Biochemist: The target is haloacid dehalogenase-like hydrolase domain-containing protein 2 from Bacillariophycidae, possibly one domain of it: MTSSSANILPKQGSTGIRAVLLDLSGTLHIGDKPIPGALAAVQQLQSHPNLQVRFLTNTSKSSSEELLNQLTSMGFSVEPEHLITSVLATRNYLQRNNLRPFCIMEDVRDFVGHVPLDPPHDCVVVGLAPSKLNYEHLNSAFRILRNDDHDTKKPSPLIAIHRANYLRDVDGELSLGPGPFVTALESTTNISAVVMGKPSRAFFESTAVDDIPLSETCMIGDDALQDIQGAIDAGMGAAILVQTGKYLAGDEGKLKEGSTRVCPSIVEATQIILEQCTRAAS

The starting minibinder is: MSAVELGREVIAQIEAAIERGKRSPSVTPEDIREAESQLAFARTMLEQARKGEDPDDVKWFLYYVRVMARRALNGGKPTEDSLDDLAYLRASR

Co-folded model of the target and the binder:
Amino acid sequence: MTSSSANILPKQGSTGIRAVLLDLSGTLHIGDKPIPGALAAVQQLQSHPNLQVRFLTNTSKSSSEELLNQLTSMGFSVEPEHLITSVLATRNYLQRNNLRPFCIMEDVRDFVGHVPLDPPHDCVVVGLAPSKLNYEHLNSAFRILRNDDHDTKKPSPLIAIHRANYLRDVDGELSLGPGPFVTALESTTNISAVVMGKPSRAFFESTAVDDIPLSETCMIGDDALQDIQGAIDAGMGAAILVQTGKYLAGDEGKLKEGSTRVCPSIVEATQIILEQCTRAAS
Amino acid sequence: MSAVELGREVIAQIEAAIERGKRSPSVTPEDIREAESQLAFARTMLEQARKGEDPDDVKWFLYYVRVMARRALNGGKPTEDSLDDLAYLRASR
Repeated sequence: MTSSSANILPKQGSTGIRAVLLDLSGTLHIGDKPIPGALAAVQQLQSHPNLQVRFLTNTSKSSSEELLNQLTSMGFSVEPEHLITSVLATRNYLQRNNLRPFCIMEDVRDFVGHVPLDPPHDCVVVGLAPSKLNYEHLNSAFRILRNDDHDTKKPSPLIAIHRANYLRDVDGELSLGPGPFVTALESTTNISAVVMGKPSRAFFESTAVDDIPLSETCMIGDDALQDIQGAIDAGMGAAILVQTGKYLAGDEGKLKEGSTRVCPSIVEATQIILEQCTRAAS
Repeated sequence: MSAVELGREVIAQIEAAIERGKRSPSVTPEDIREAESQLAFARTMLEQARKGEDPDDVKWFLYYVRVMARRALNGGKPTEDSLDDLAYLRASR
């Protein structure tokens, strides 16, 4: 085990961690199976009086209600307001900008009652939508993005809930993510997508907990670039890479020098955080 | 078969597969790194098994990492000796 390295590392530029962001798939669970020890680890973090915990995901296939039900069925205790998704970040963006999206999304329930979904559409939202990532829907999106309307012209933004190229599936195989389809739309329209998920700075900034600065926030995830480097680039004080999901041996070599750590699982990562919280409280 | 016995078996099988993969011209260094990551995950699962916590979940993940390691060393494709593991994982409760 890596116990010796877990006890010693100083934190660059941080006096203590007051918030922890937990990635879901690959960090807390795979499919519907919690990583062994994850339930207890999360409960320990949630029970700490000086620590705020939030749950993070780039998923665009499920509604937030469906995600909460999945987490609860596995035994995690998650308040709805503590779940931060790229879908909900997209909803907030649409609301702030008074946009009426054409949605290439498998599930739009998080938008219903919050943003107008009926035509005429003035932007395109793309998520992971196997039943809709086809010529018909992409062509409709293309036409909206070109904005060939003769009336007053507004930019027709292309919004990506996330743009991962690949996803690890429950059978162990890689499946296509939405990224290649976002790229196809960009290449035909010269529009750059606004990305509402990891690793975008805008997404990580949207995760801010109360008045806790990102410099006192730790990200725990399984993807070296999207979770760890994205969080550090956004100004988070620490990030911990777990070896249970998308991690490949040597991925830590892709990271810039800084306040990053590698742990076998969320169990070891939790102990690092709790040690820092105990030290700060004393 | 206990979770501890399964863990020892899975680790030995992945170790052997990695050594065979190192001698195969079709296995890349990246494939080896992926299999080594699954081996590390398997060792973490064996540690959990020795503590007696969540034995059914530990077994599920031991099957999962064995499939992943074998696939990494087989050009990204499932192996025939993983078919039972895959069926078990798909029927997960």

Structural biologist: Every structure and binding effect we discuss is a computational prediction, not a measurement.

Biochemist: Binder Phe41, in helix 2, rests against target Ile30 and Thr244. How does Phe41Leu affect the favourability of binding?

Structural biologist: It is predicted to go down. No reliable binding pose emerges, but leucine may be too small to bridge those two residues.

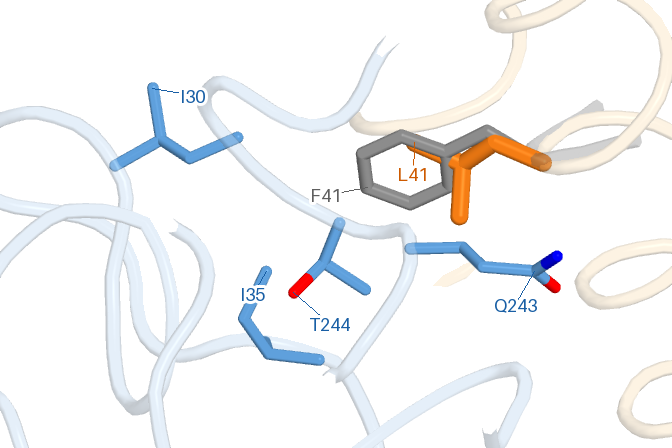
Phe41Leu near target Ile30 and Thr244, with the old side chain gray, the new one orange and target residues blue. In every panel, a dashed line is a polar contact in that particular model; the description keeps to bonds found in a majority of the models.

Biochemist: Binder Ser37, also in helix 2, touches target Tyr247 and hydrogen-bonds to the Ala249 backbone. Say we engineer in Ser37Leu. Gain, loss, or no real change?

Structural biologist: A large predicted loss, with no dependable pose. Leucine removes the hydroxyl and probably crowds the target loop.

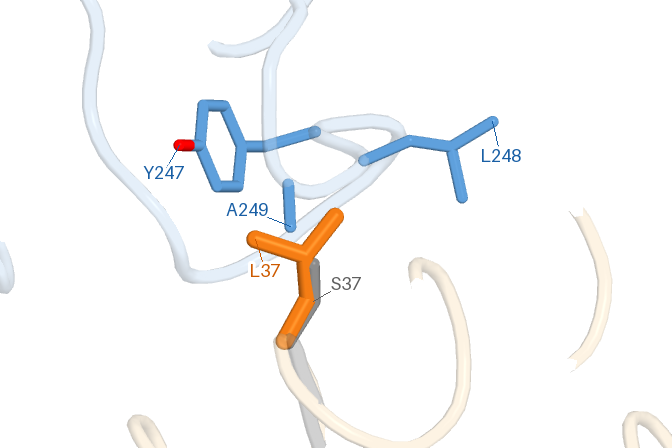
Ser37Leu laid onto the parent's pose, beside target Tyr247, Leu248 and Ala249.

Biochemist: Does Ser37Asn, replacing that same serine with another polar residue, strengthen binding?

Structural biologist: No, predicted binding gets much weaker, and the placement is uncertain. Asparagine can form hydrogen bonds, so size is the likelier problem.

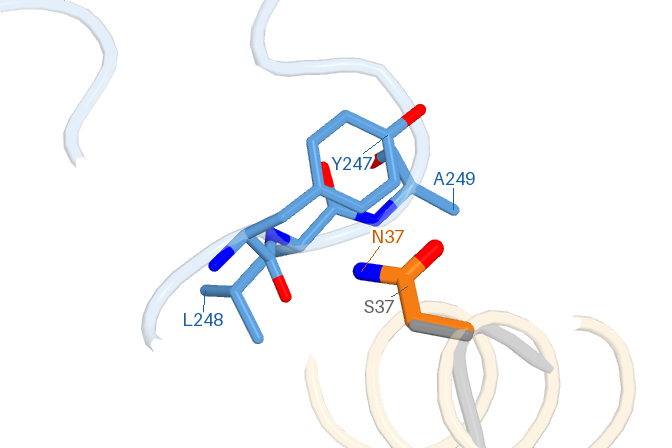
Ser37Asn laid onto the parent's pose, beside target Tyr247, Leu248 and Ala249.

Biochemist: Binder Asp54 sits in a loop without steady target contact. How does Asp54Gly alter the interaction?

Structural biologist: It leaves the modelled interaction essentially unaltered. Glycine makes no lasting contact either, suggesting this side chain contributes little.

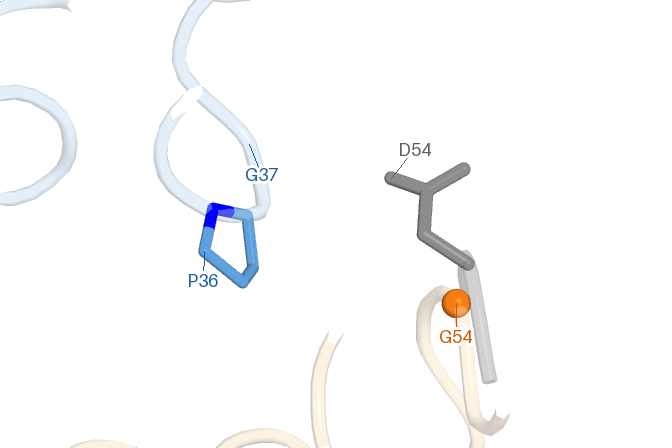
Asp54Gly with target Pro36 and Gly37.

Biochemist: Binder Trp60, in helix 3, lies against target Lys33. Is Trp60Asp an upgrade over the parent, our best design so far?

Structural biologist: No, it's a large predicted downgrade, without a trustworthy pose. Aspartate could attract lysine, but apparently cannot replace a broad ring lying along that side chain.

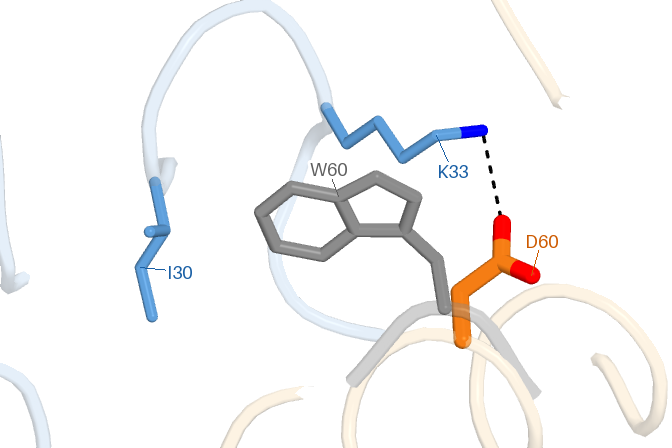
Trp60Asp with target Ile30 and Lys33.

Biochemist: Binder Tyr64, one turn along, contacts target Ile30. What does Tyr64Asn do to affinity?

Structural biologist: It reduces predicted affinity. The candidate's position is unresolved, though a short amide would plausibly cover the hydrophobic isoleucine less well.

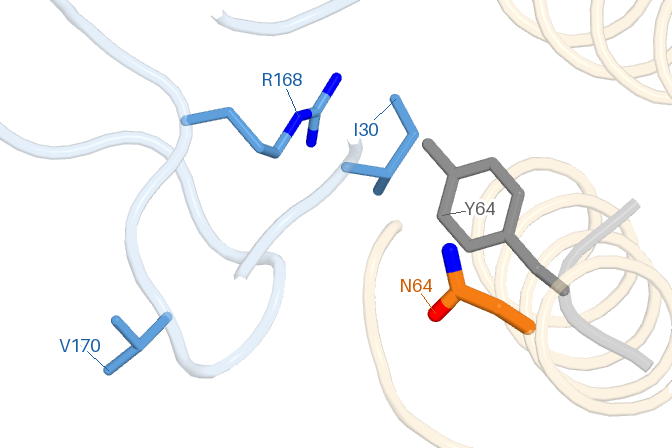
Tyr64Asn with target Ile30, Arg168 and Val170.

Biochemist: Binder Met68, in helix 3, leans on target Arg168. How does Met68Tyr affect the favourability of binding?

Structural biologist: It is predicted to be about the same. Tyrosine finds no steady partner, while binder Arg93 gains a salt bridge to target Asp32. The methionine contact may be dispensable, or the bridge may compensate.

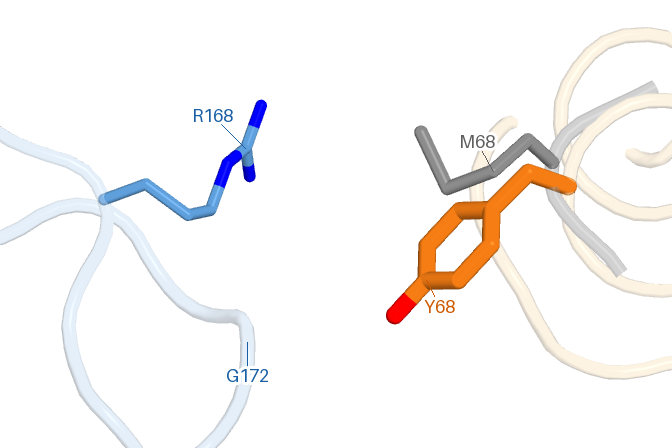
Met68Tyr with target Arg168 and Gly172.

Biochemist: Say we put Trp60Gln into the binder, replacing the ring against target Lys33. Gain, loss, or no real change?

Structural biologist: A large computed loss, with no convincing pose. Neutral glutamine suffers as aspartate does, which points to the missing ring rather than charge.

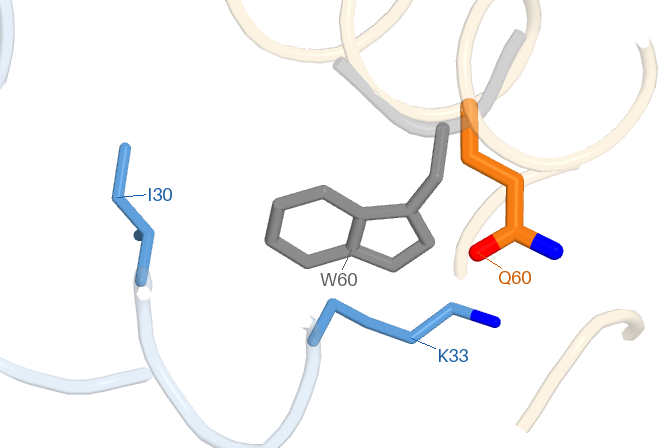
Trp60Gln with target Ile30 and Lys33.

Biochemist: Binder Glu34, in helix 2, forms a salt bridge with target Arg168 and touches Leu248. Does Glu34Asp strengthen binding?

Structural biologist: No, predicted binding stays about the same. The shorter acid keeps the Leu248 contact but loses the bridge. Binder Arg33 gains a hydrogen bond to target Ala249's backbone, and binder Ser37 meets target Leu248, perhaps offsetting that loss.

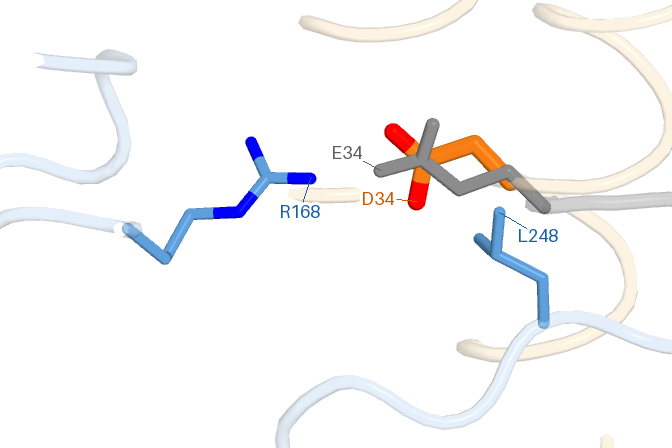
Glu34Asp with target Arg168 and Leu248.

Biochemist: Binder Ala40, in helix 2, has no consistent target contact. How does Ala40Leu alter the interaction?

Structural biologist: The predicted interaction is greatly enhanced, and this candidate becomes the parent. Leucine only grazes target Gln243 and Tyr247. It may fill space at the interface edge, but such light contacts don't explain so large a gain.

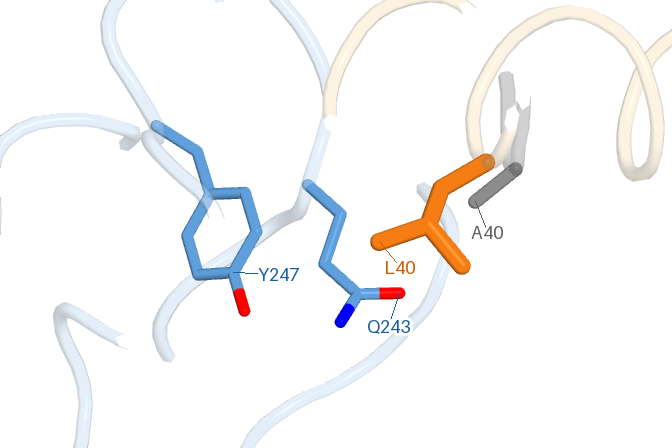
Ala40Leu with target Gln243 and Tyr247.

Biochemist: The binder's terminal Arg93 touches target Lys33, putting positive charges together. Is Arg93Gln an upgrade over the new parent?

Structural biologist: No, it's a sideways move in predicted binding. Glutamine brushes target Ile30, Gly31 and Asp32. Relief from repulsion may be balanced by lost packing.

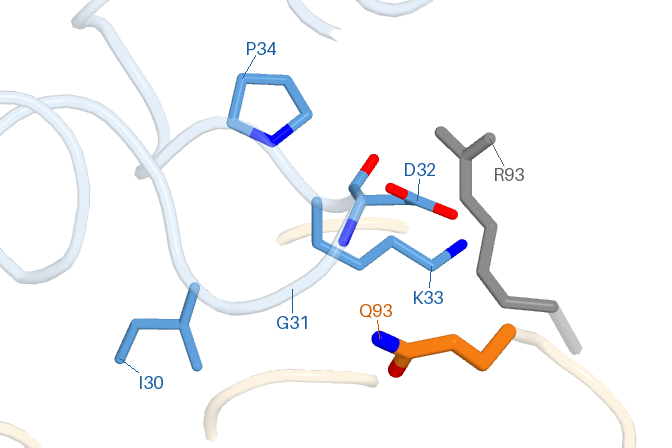
Arg93Gln with target Ile30, Gly31, Asp32 and Lys33.

Biochemist: In this parent, binder Ser37 hydrogen-bonds to the backbones of target Tyr247 and Ala249. What does Ser37Leu do to affinity here?

Structural biologist: It sharply reduces expected affinity, again leaving no reliable pose. Even with Leu40 in the binder, there seems to be no room for bulk.

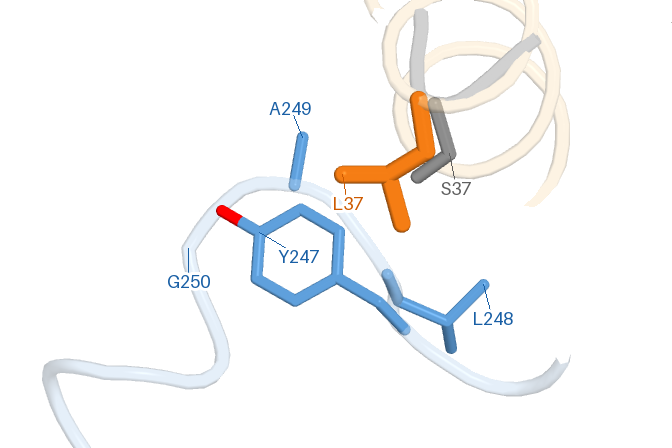
Ser37Leu laid onto the parent's pose, beside target Tyr247 through Gly250.

Biochemist: Binder Phe41 still meets target Ile30 and Thr244. How does Phe41His affect the favourability of binding?

Structural biologist: It goes down steeply in the prediction, and the docking is uncertain. Histidine is aromatic but smaller and more polar, so a ring alone seems insufficient.

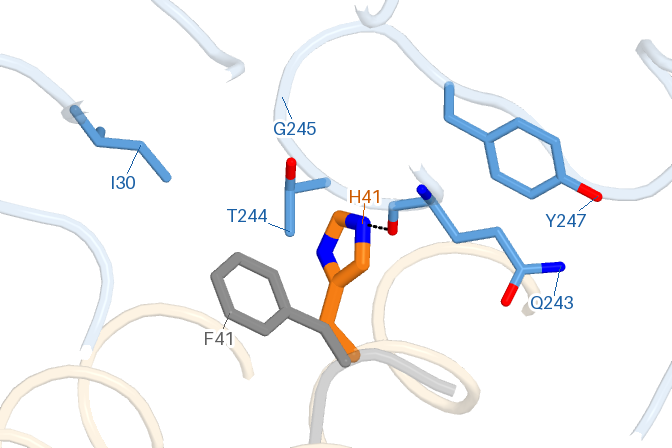
Phe41His with target Ile30, Thr244 and Tyr247.

Biochemist: Say we engineer in Ser37Gly, removing the binder hydroxyl that bonds to target Tyr247 and Ala249. Gain, loss, or no real change?

Structural biologist: A predicted gain, and the substitution joins Ala40Leu in the parent. Glycine lightly touches target Gln243, Tyr247 and Ala249. Binder Arg33 gains a backbone-to-backbone hydrogen bond with target Ala249, and binder Ser92's backbone bonds to target Lys33. The helix probably settles closer to the loop, consistent with leucine and asparagine being too big.

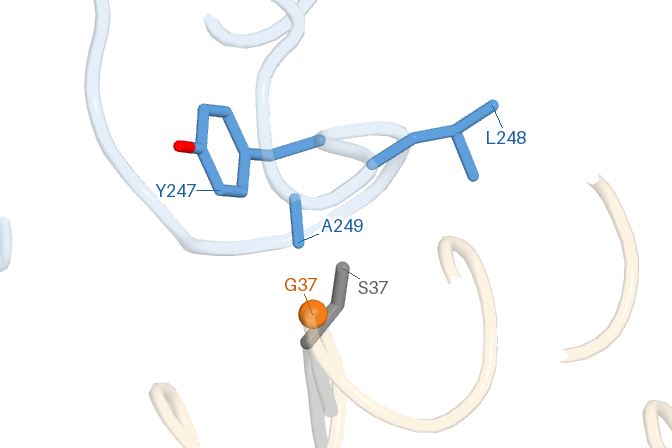
Ser37Gly with target Tyr247, Leu248 and Ala249.

Biochemist: Binder Lys51, in helix 2, has no stable target partner. Does Lys51Ala strengthen binding?

Structural biologist: No, computed binding stays about the same. Alanine has no partner either, which likely explains it. Binder Phe41 loses its contact with target Ile30, without evident cost.

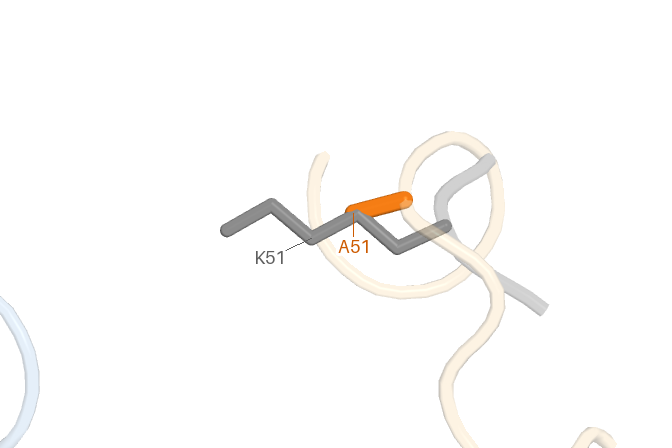
Lys51Ala, with no target residue close enough to draw.

Biochemist: In the current parent, binder Phe41 spans target Ile30 and Thr244. How does Phe41Leu alter the interaction now?

Structural biologist: The modelled interaction is greatly diminished. Leucine keeps only Thr244, and binder Arg33 approaches the like-charged target Lys254. Lys51Ala also loses the Ile30 contact, so that alone is an unlikely cause; the phenyl ring's overall size and shape probably matter.

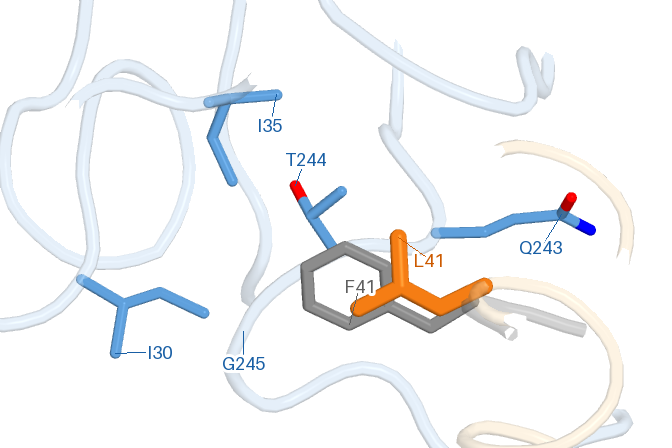
Phe41Leu with target Ile30, Ile35 and Thr244.

Biochemist: Binder Glu36, in helix 2, just reaches target Ala249. Is Glu36Leu an upgrade over the parent?

Structural biologist: No, it's predicted to be a sideways move. Leucine sits more fully against Ala249, but that small surface probably offers little, and the parent stays.

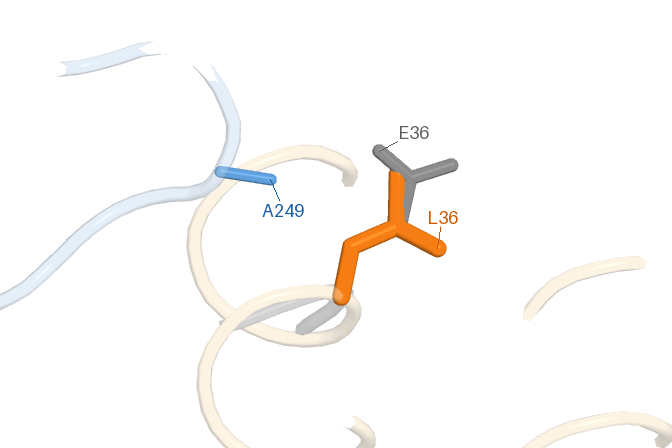
Glu36Leu with target Ala249.

Biochemist: Which design is best overall?

Structural biologist: The one carrying Ala40Leu and Ser37Gly, with a confidently modelled interface and far better predicted binding than the start: MSAVELGREVIAQIEAAIERGKRSPSVTPEDIREAEGQLLFARTMLEQARKGEDPDDVKWFLYYVRVMARRALNGGKPTEDSLDDLAYLRASR

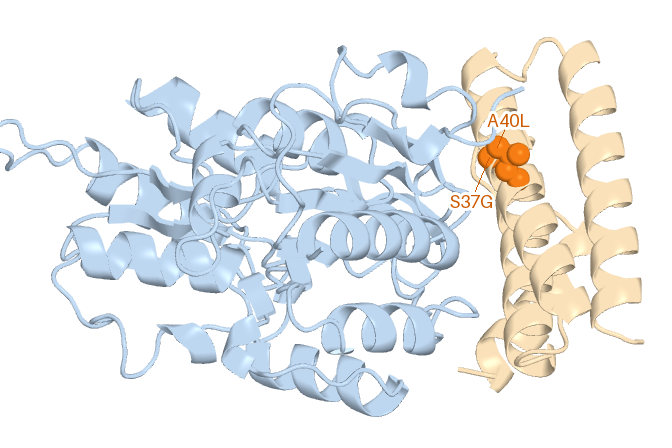
The final complex, with the target pale blue, the binder pale orange and side chains that differ from the start as orange spheres.

Biochemist: What does this target want from a binder?

Structural biologist: The predictions favor aromatic packing against the target loop from Ile30 to Pro36. Keep binder Phe41 against target Ile30 and Thr244, binder Trp60 against target Ile30 and Lys33, and binder Tyr64 against target Ile30. Binder Phe61 spreads across that loop, while binder Met45, Gln48 and Val58 meet target Pro36, though none of these four is tested by substitution.

Facing target Tyr247 to Ala249, they favor glycine at binder position 37, apparently allowing backbone hydrogen bonding nearby, and the larger, hydrophobic leucine over alanine at 40. Avoid enlarging position 37 or putting smaller or more polar residues at 41, 60 and 64. The substitutions tried at binder positions 34, 36, 51, 54, 68 and 93 make little predicted difference, even when a salt bridge comes or goes.